Target, an AIG1-type G domain-containing protein from Apioideae: MGGSAVDDYCVIPSYTFAPRTLVLVGCTGNGKSATGNTILQRKVFHSKTQSSGVTQTCELHSAVLKDGQILNVIDTPGLFDCSVRTEITGKEIAKCINMAKDGIHAVLVVLSVKTRFSEGEEQVINSLKILFGNKLTDYMIIVFTGGDDLDYDEKTLEDYLGQNCPKPLQKLLHQCEDRRVVFDNRTRDQNKKDEQLQELLSLVNLVVVKNGGKPFKDELFVEWKVIP

Starting design, an 81-residue minibinder: GEEERFKRELKEEMKEVREAYEEVMRNGAGDSLEEKRDKLFEAAFKIFDKAPPKSPNERKMYLKGIRKALIWIRRELKKEQ

Folding the sequences together gives this model.
């Protein structure tokens, strides 16, 4: 895949911009891969049109932004799938850890306005916090997909949240200090594509500043050094 | 009770993780540390999946046990550097 060659570029010389790594999490069907494609502004992550729902591997793809900033996006399909039994394999966990070896600057929790926030989504988030630690919420940004449906219904995100916001979602938004964006992953309007990305990047910058410029590095993410 | 059962199960699961570690280190002379890590992470999940969780509380304890095992594995492999 063309994006795989770009993935190897994330080893950065000391005189370039340090890369920023975003990890997509969320249940199958919430638009995780489509969100990754919207962020990178190219179709590199697989869409959800599989007939069988077969387990997918973690994928990393990168882009160089206009200011020279390198942006890495990791899609984590199936690791904590809330909808179907699927064991988490150690190989997939290790792969995701290796892809995030420089640390994680933001965790993008992808939710859909088209579906109800369920026990499944809550379980995914709780499982991530248990496995990787409670400080993970300091790095979380909520991405709501289905912005085109909100526009069709003539509703803002605030309207949607005020009318149908379950208590667990309210708690998550509070823990994330209301860091959220709405994505229309189907828009063909380049201005809207750019606007959505810039809104997300502004939130990523807030997360970076909040955490003193330090990426999330739990003990599980410490990279091994091979000394010759 | 339930807490005593979870502690007993975790003790047995960690014993199996330590046994898997010894086997991988004995048999893996040609493997990189990354390859050994991958094998051991997979083994830990297989060990814990022998008793899959059936309730929210069991899921919580399962995930805490997995985290304990994975951290233990990383710490032991780090000693090999």
């Amino acid at each position: 895949m063309g994006g795989s060659a770009v993935d190897d570029y994330c080893v950065i010389p000391s005189y370039t911009f340090a890369p920023r790594t975003l990890v997509l999490v969320g249940c199958t069907g919430n638009g995780k891969s489509a969100t990754g494609n919207t962020i990178l502004q190219r179709k590199v992550f697989h869409s959800k049109t599989q007939s069988s729902g077969v387990t997918q591997t973690c994928e990393l793809h990168s882009a160089v932004l206009k200011d020279g900033q390198i942006l890495n996006v990791i899609d984590t399909p199936g690791l904590f799938d809330c909808s179907v039994r699927t064991e988490i394999t150690g190989k997939e966990i290790a792969k995701c850890i290796n892809m995030a070896k420089d640390g994680i600057h933001a965790v993008l929790v992808v939710l859909s306005v088209k579906t109800r926030f369920s026990e499944g989504e809550e379980q995914v988030i709780n499982s991530l916090k248990i496995l990787f630690g409670n400080k993970l919420t300091d790095y979380m940004i909520i991405v709501f997909t289905g912005g085109d449906d909100l526009d069709y219904d003539e509703k803002t995100l605030e309207d949607y949240l005020g009318q149908n916001c379950p208590k667990p979602l309210q708690k998550l938004l509070h823990q994330c200090e209301d860091r959220r964006v709405v994505f229309d992953n189907r828009t063909r309007d380049q201005n809207k594509k750019d606007e959505q990305l810039q809104e997300l990047l502004s939130l990523v910058n807030l997360v970076v500043v909040k955490n003193g410029g330090k990426p999330f590095k739990d003990e599980l993410f410490v990279e091994w050094k091979v000394i010759p | 009770g339930e807490e005593e059962r979870f502690k007993r199960e975790l003790k047995e699961e960690m014993k199996e993780v330590r046994e898997a570690y010894e086997e991988v280190m004995r048999n893996g002379a040609g493997d990189s540390l990354e390859e050994k890590r991958d094998k051991l992470f997979e083994a830990a999940f297989k060990i814990f999946d022998k008793a899959p969780p059936k309730s929210p509380n069991e899921r919580k304890m399962y995930l805490k046990g997995i985290r304990k095992a994975l951290i233990w594995i990383r710490r032991e492999l780090k000693k090999e550097q």

The site was mostly helical, covering target residues T86 to N98, Q123 to G133 and D218 to V226, along with loop residue F80. The binder faced the first stretch with helix 2 and the other two with helix 3. All structures and binding effects described here were computed, not measured.

Each variant was compared with the parent sequence, meaning the best design up to that point. The first was L77Q, in binder helix 3, where the leucine lay against target W224. This was likely a major setback. No reliable complex was modelled, perhaps because a polar amide made a poor substitute for leucine beside the tryptophan ring.

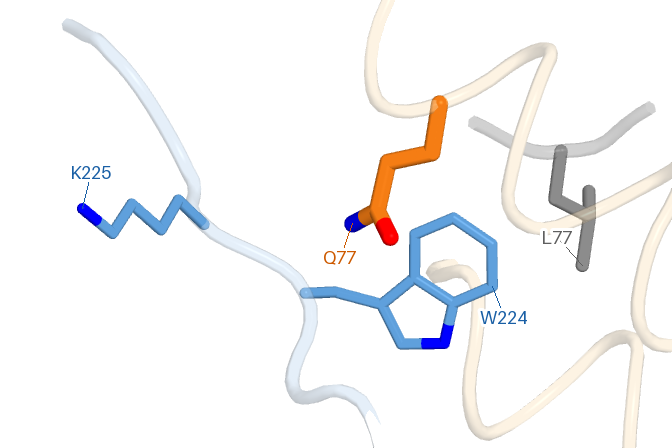
L77Q overlaid on the parent pose near target W224 and K225, with the old side chain in gray, the new one in orange and target residues in blue. These views use one predicted model apiece and draw its polar contacts as dashes; a bond that most other predictions lack is treated as absent in the text.

L33F changed a helix 2 leucine that had no consistent contact with the target. The model indicated essentially unaltered binding. The phenylalanine made no lasting contact either, so its extra bulk apparently went unused.

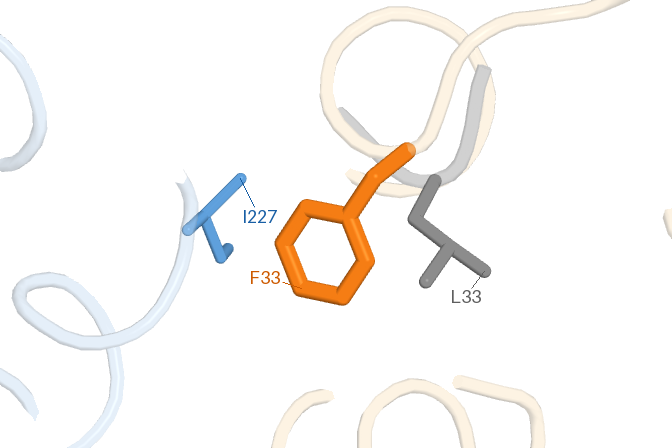
L33F near target I227.

F45K replaced a helix 2 phenylalanine that rested on target G90 and I93. Predicted affinity went down. The lysine found no stable partner and the binder shifted: its F48, P52 and Y62 reached target G90, E87 and the I88 backbone, while its I71 and R74 lost target E219 and L220. Glycine leaves a helix surface open for a flat ring to cover, and a flexible, charged chain probably could not do that job.

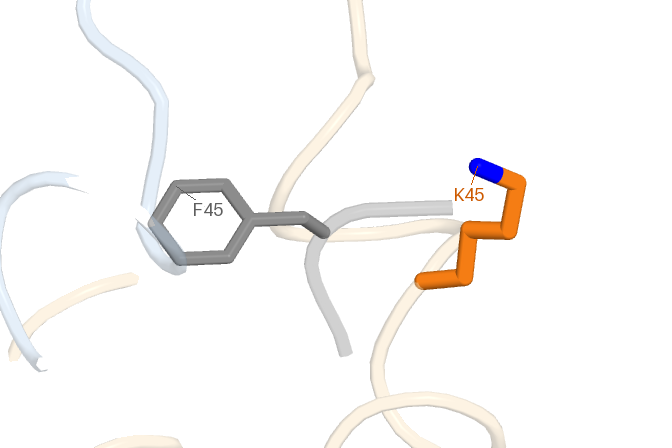
F45K, with the old binder overlaid on the new pose.

E34D shortened a helix 2 glutamate that only grazed target N98. The change was predicted to be neutral for binding. The aspartate formed a hydrogen bond to target W224, but that brought no evident gain.

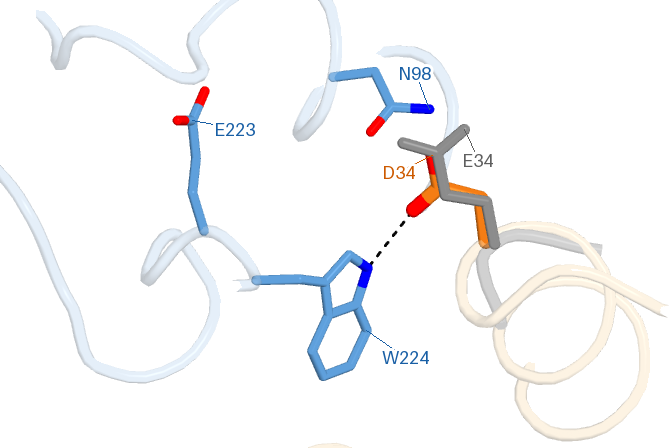
E34D with target N98, E223 and W224.

F45R returned to the binder ring covering target G90 and I93. It was likely a severe setback, and the binder could not be placed with confidence. As with lysine, the probable cause was a charge on a patch suited to nonpolar contact.

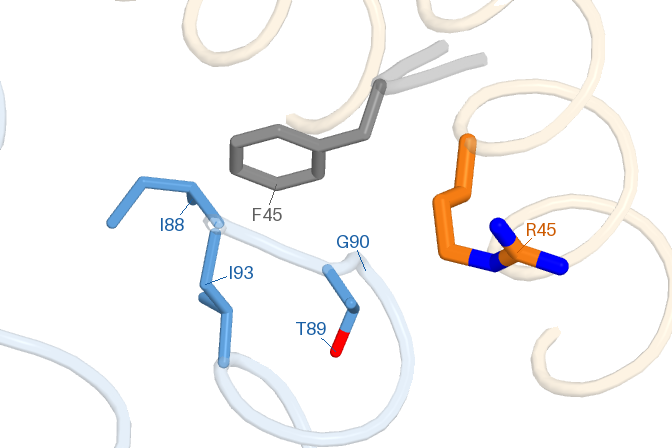
F45R with target I88, T89, G90 and I93.

E34L/L63R combined a change at the glutamate near target N98 with one in helix 3, where L63 sat against target F80, S127 and I130. The model indicated greatly impaired binding and gave no dependable pose. An arginine in that largely hydrophobic pocket was a plausible cause, though neither change was tried alone.

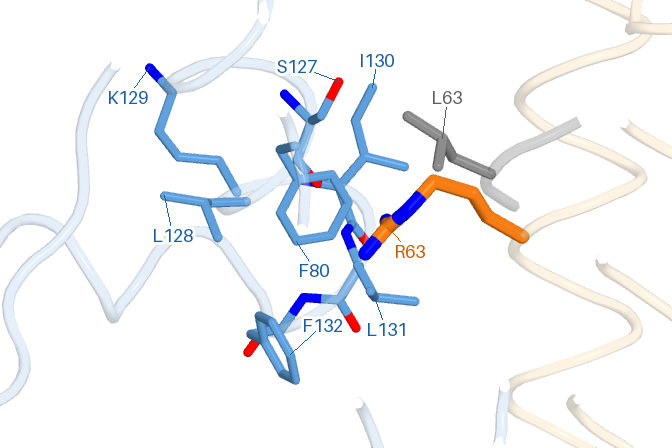
L63R overlaid on the parent pose, with target F80 and S127 through F132.

R37E/R67L changed two binder arginines. R37, in helix 2, brushed target A94, N98 and W224. R67, in helix 3, lay along target L131, hydrogen-bonded to its backbone and formed a salt bridge with D218. Predicted affinity fell sharply, leaving no trustworthy complex. Leucine could make neither of the polar bonds of R67, but the charge reversal at 37 may also have contributed.

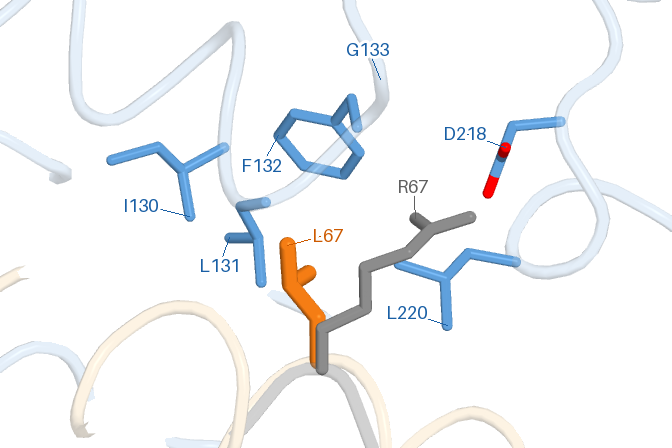
R67L overlaid on the parent pose, with target I130 through G133, D218 and L220.

L63Y/R67E changed both the binder leucine beside target F80 and the arginine linking target L131 and D218. The pair was predicted to hurt binding badly, and the binding mode was left uncertain. Glutamate could have been repelled by D218, and the tyrosine hydroxyl could have been buried without a partner. Their effects could not be separated.

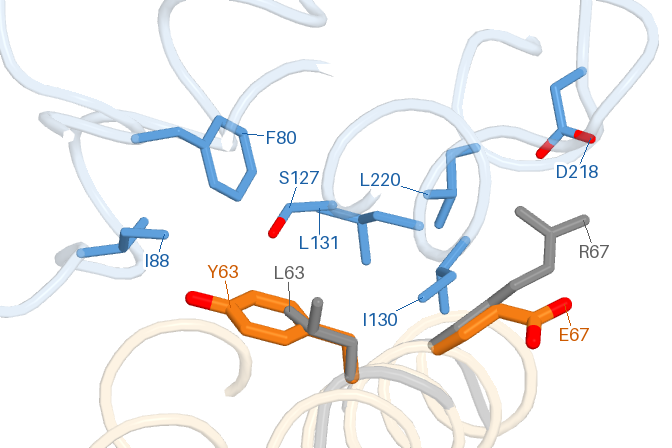
L63Y/R67E overlaid on the parent pose, with target F80, I88, S127, I130, L131, D218 and L220.

R67F/R74L put hydrophobic residues in place of R67 and of R74, a helix 3 arginine that lay across target L220, V222 and W224. This was likely a setback, again without a reliable pose. A ring at 67 might have covered L131, but it could not replace the salt bridge or backbone hydrogen bond. The share due to R74L was unclear.

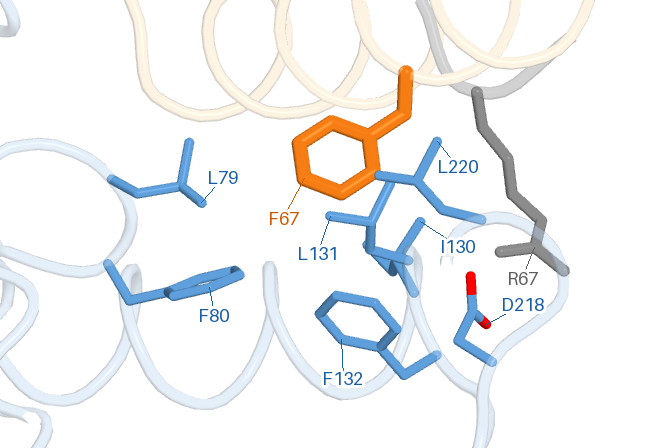
R67F with target L79, F80, I130, L131, F132, D218 and L220.

L63F enlarged the binder residue touching target F80, S127 and I130. Modelled binding was about the same. The ring kept those neighbors and added target I88 and L131, while binder K64 reached I130. The pocket seemed to have room for a larger hydrophobic group without rewarding it.

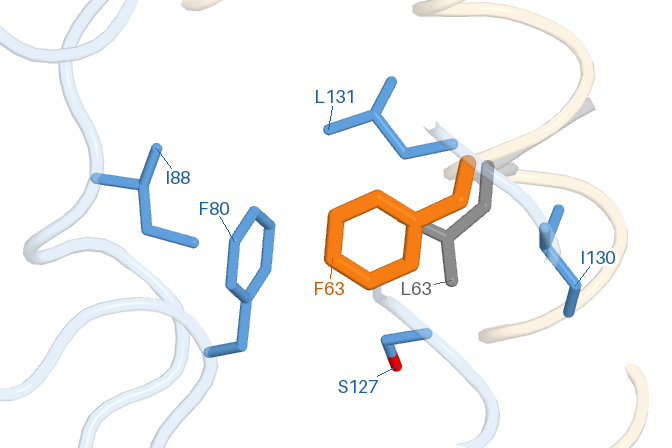
L63F with target F80, I88, S127, I130 and L131.

R37Q changed the helix 2 arginine that loosely met target A94, N98 and W224. Predicted affinity went up. The glutamine hydrogen-bonded to N98, and binder E34, F41 and E42 gained contact with target N98, I97 and E87, respectively. A shorter, neutral amide probably paired better with the asparagine and let the helix settle closer. This variant became the parent sequence.

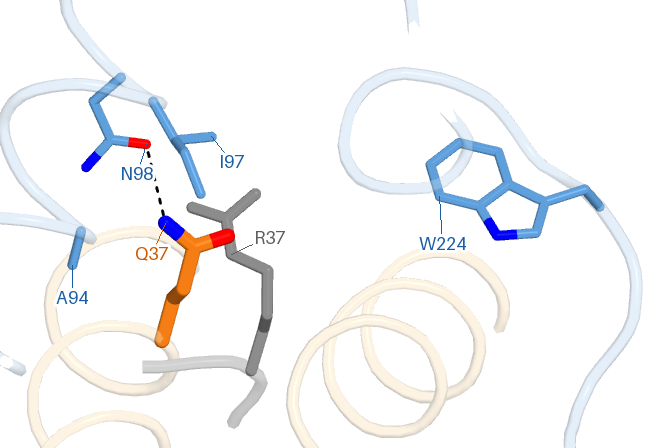
R37Q with target A94, I97, N98 and W224.

E42S replaced the helix 2 glutamate that now lay against target E87. The change was predicted to help binding. Serine hydrogen-bonded to the E87 backbone, although binder K46 lost its hold on that residue. The gain may have come from separating two negative charges as well as from the new bond. E42S was carried forward with R37Q.

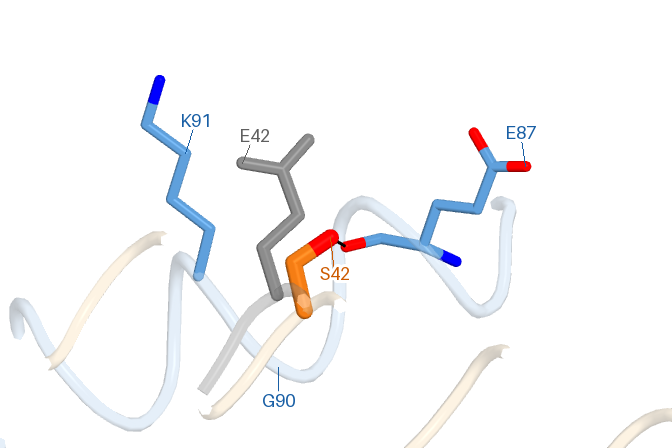
E42S with target E87, G90 and K91.

K46H/R59A changed a helix 2 lysine at the fringe of target E87 and a helix 3 arginine that touched target Q123 and hydrogen-bonded to S127. The pair was likely a setback. Neither new residue kept a regular contact. R59 had more to lose, which made its truncation the likelier cause, but it was not tested separately.

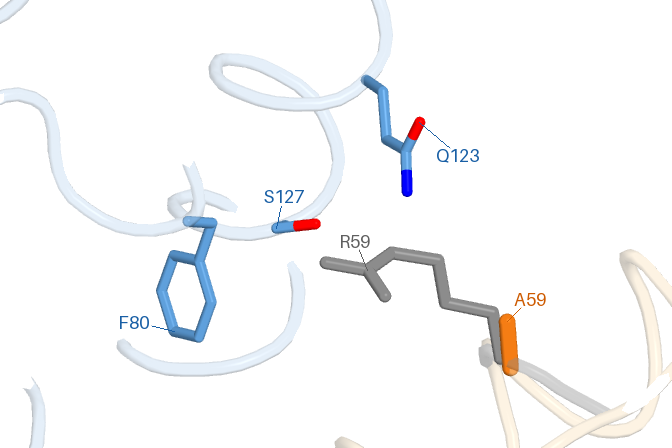
R59A with target F80, Q123 and S127.

R74L was next tried alone. In this parent sequence, binder R74 touched target I97, L220 and W224 and hydrogen-bonded to the backbone of L220 and V222. The model indicated impaired binding. Leucine still met L220 and W224 but lost I97 and the hydrogen bonds, and binder Q37 and F45 lost contact with target A94 and F80. Arginine apparently served twice here, its stem covering hydrophobic surface and its tip binding backbone carbonyls.

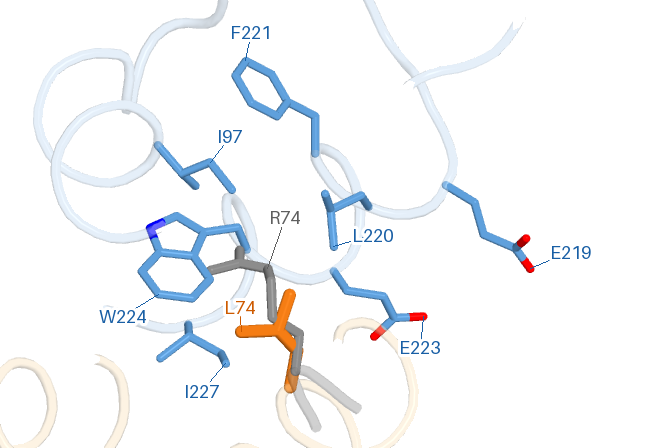
R74L with target I97, E219, L220, F221, E223, W224 and I227.

D38E/D49Y changed two helix 2 aspartates. D38 only skimmed target K91, A94 and N98, while D49 touched and hydrogen-bonded to target T86. Predicted affinity rose. E38 lay against K91, A94 and K95, and Y49 rested on T86 without the hydrogen bond. Binder Q37 gained a bond to the target A94 backbone and S42 fitted against E87, while binder R59 lost its bond to S127 and Q81 left target K225. The longer acid may have reached the lysines better, but credit could not be divided between the changes. Both entered the parent sequence.

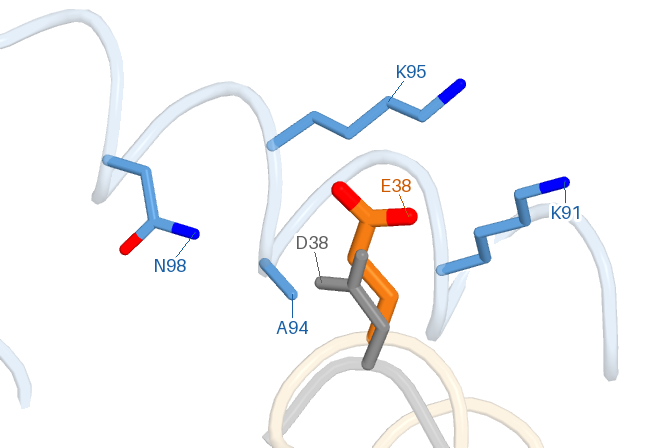
D38E with target K91, A94, K95 and N98.

Y49N/K60Y changed the binder tyrosine on target T86 and a helix 3 lysine on target I130. The pair was predicted to be neutral for binding. Both new residues kept the same partners. Binder R59 regained its bond to target S127, K64 and I66 reached target I130 and L131, and S42 lost some contact with E87. Both positions seemed tolerant, unless opposing effects cancelled.

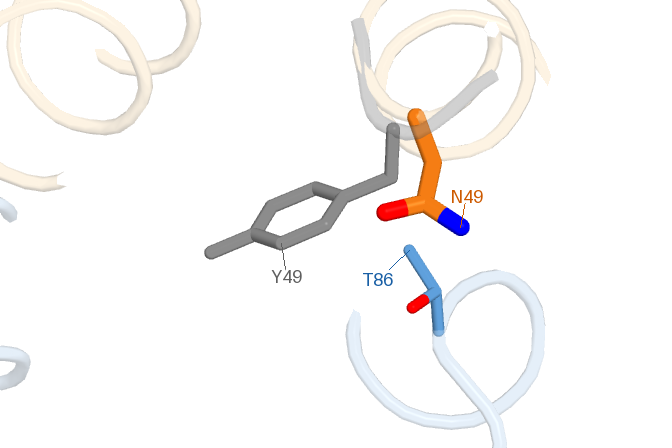
Y49N with target T86.

R67Q/R75E changed the binder arginine bound to target L131 and D218, and another in helix 3 that formed a salt bridge with target E219. This was likely a major setback, with no credible complex modelled. Neither replacement could form those salt bridges, and E75 probably added repulsion beside the acidic pair.

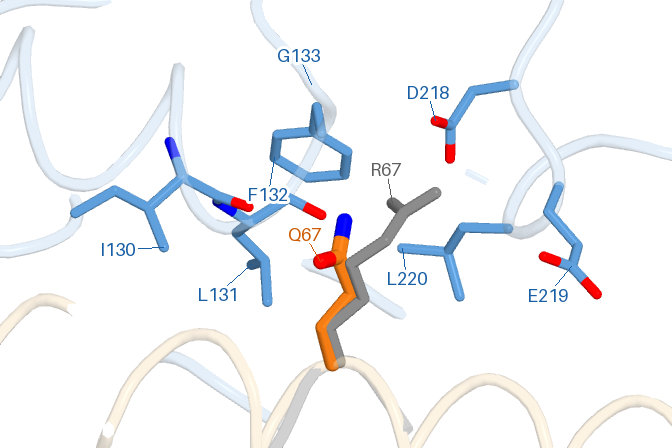
R67Q overlaid on the parent pose, with target I130 through G133, D218, E219 and L220.

The best design overall was R37Q/D38E/E42S/D49Y, which had a confidently modelled interface and was predicted to bind far better than the starting design.

Final sequence: GEEERFKRELKEEMKEVREAYEEVMRNGAGDSLEEKQEKLFSAAFKIFYKAPPKSPNERKMYLKGIRKALIWIRRELKKEQ

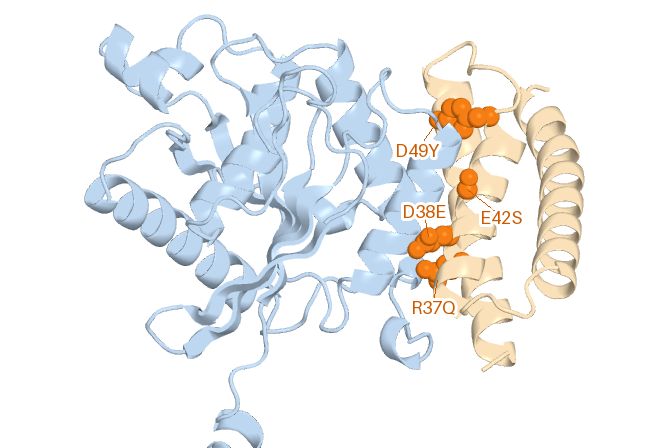
The final complex, with the target in pale blue, the binder in pale orange and side chains that differ from the start as orange spheres.

The predictions favored a hydrophobic center with well-matched polar residues around it. On binder helix 2, F41 and F45 covered the target surface around G90 and I93, and positive charge at 45 was disfavored. Beside them, the preferred residues were a neutral amide at 37 for target N98 and a small hydroxyl at 42 for the E87 backbone. Glutamate at 38, facing target K91 and K95, helped as part of a pair with tyrosine at 49, a position that also appeared to accept asparagine.

On binder helix 3, the predictions favored leucine or phenylalanine at 63 for target F80 and I130, leucine over glutamine at 77 near W224, and arginine over leucine at 74 for the L220 backbone. They also supported keeping arginines at 59, 67 and 75, facing target Q123, D218 and E219, although these were only ever changed alongside other residues. The main things to avoid appeared to be charge on the hydrophobic patches, acids facing target E87, D218 or E219, and hydrophobic replacements for arginines that bond to the target backbone.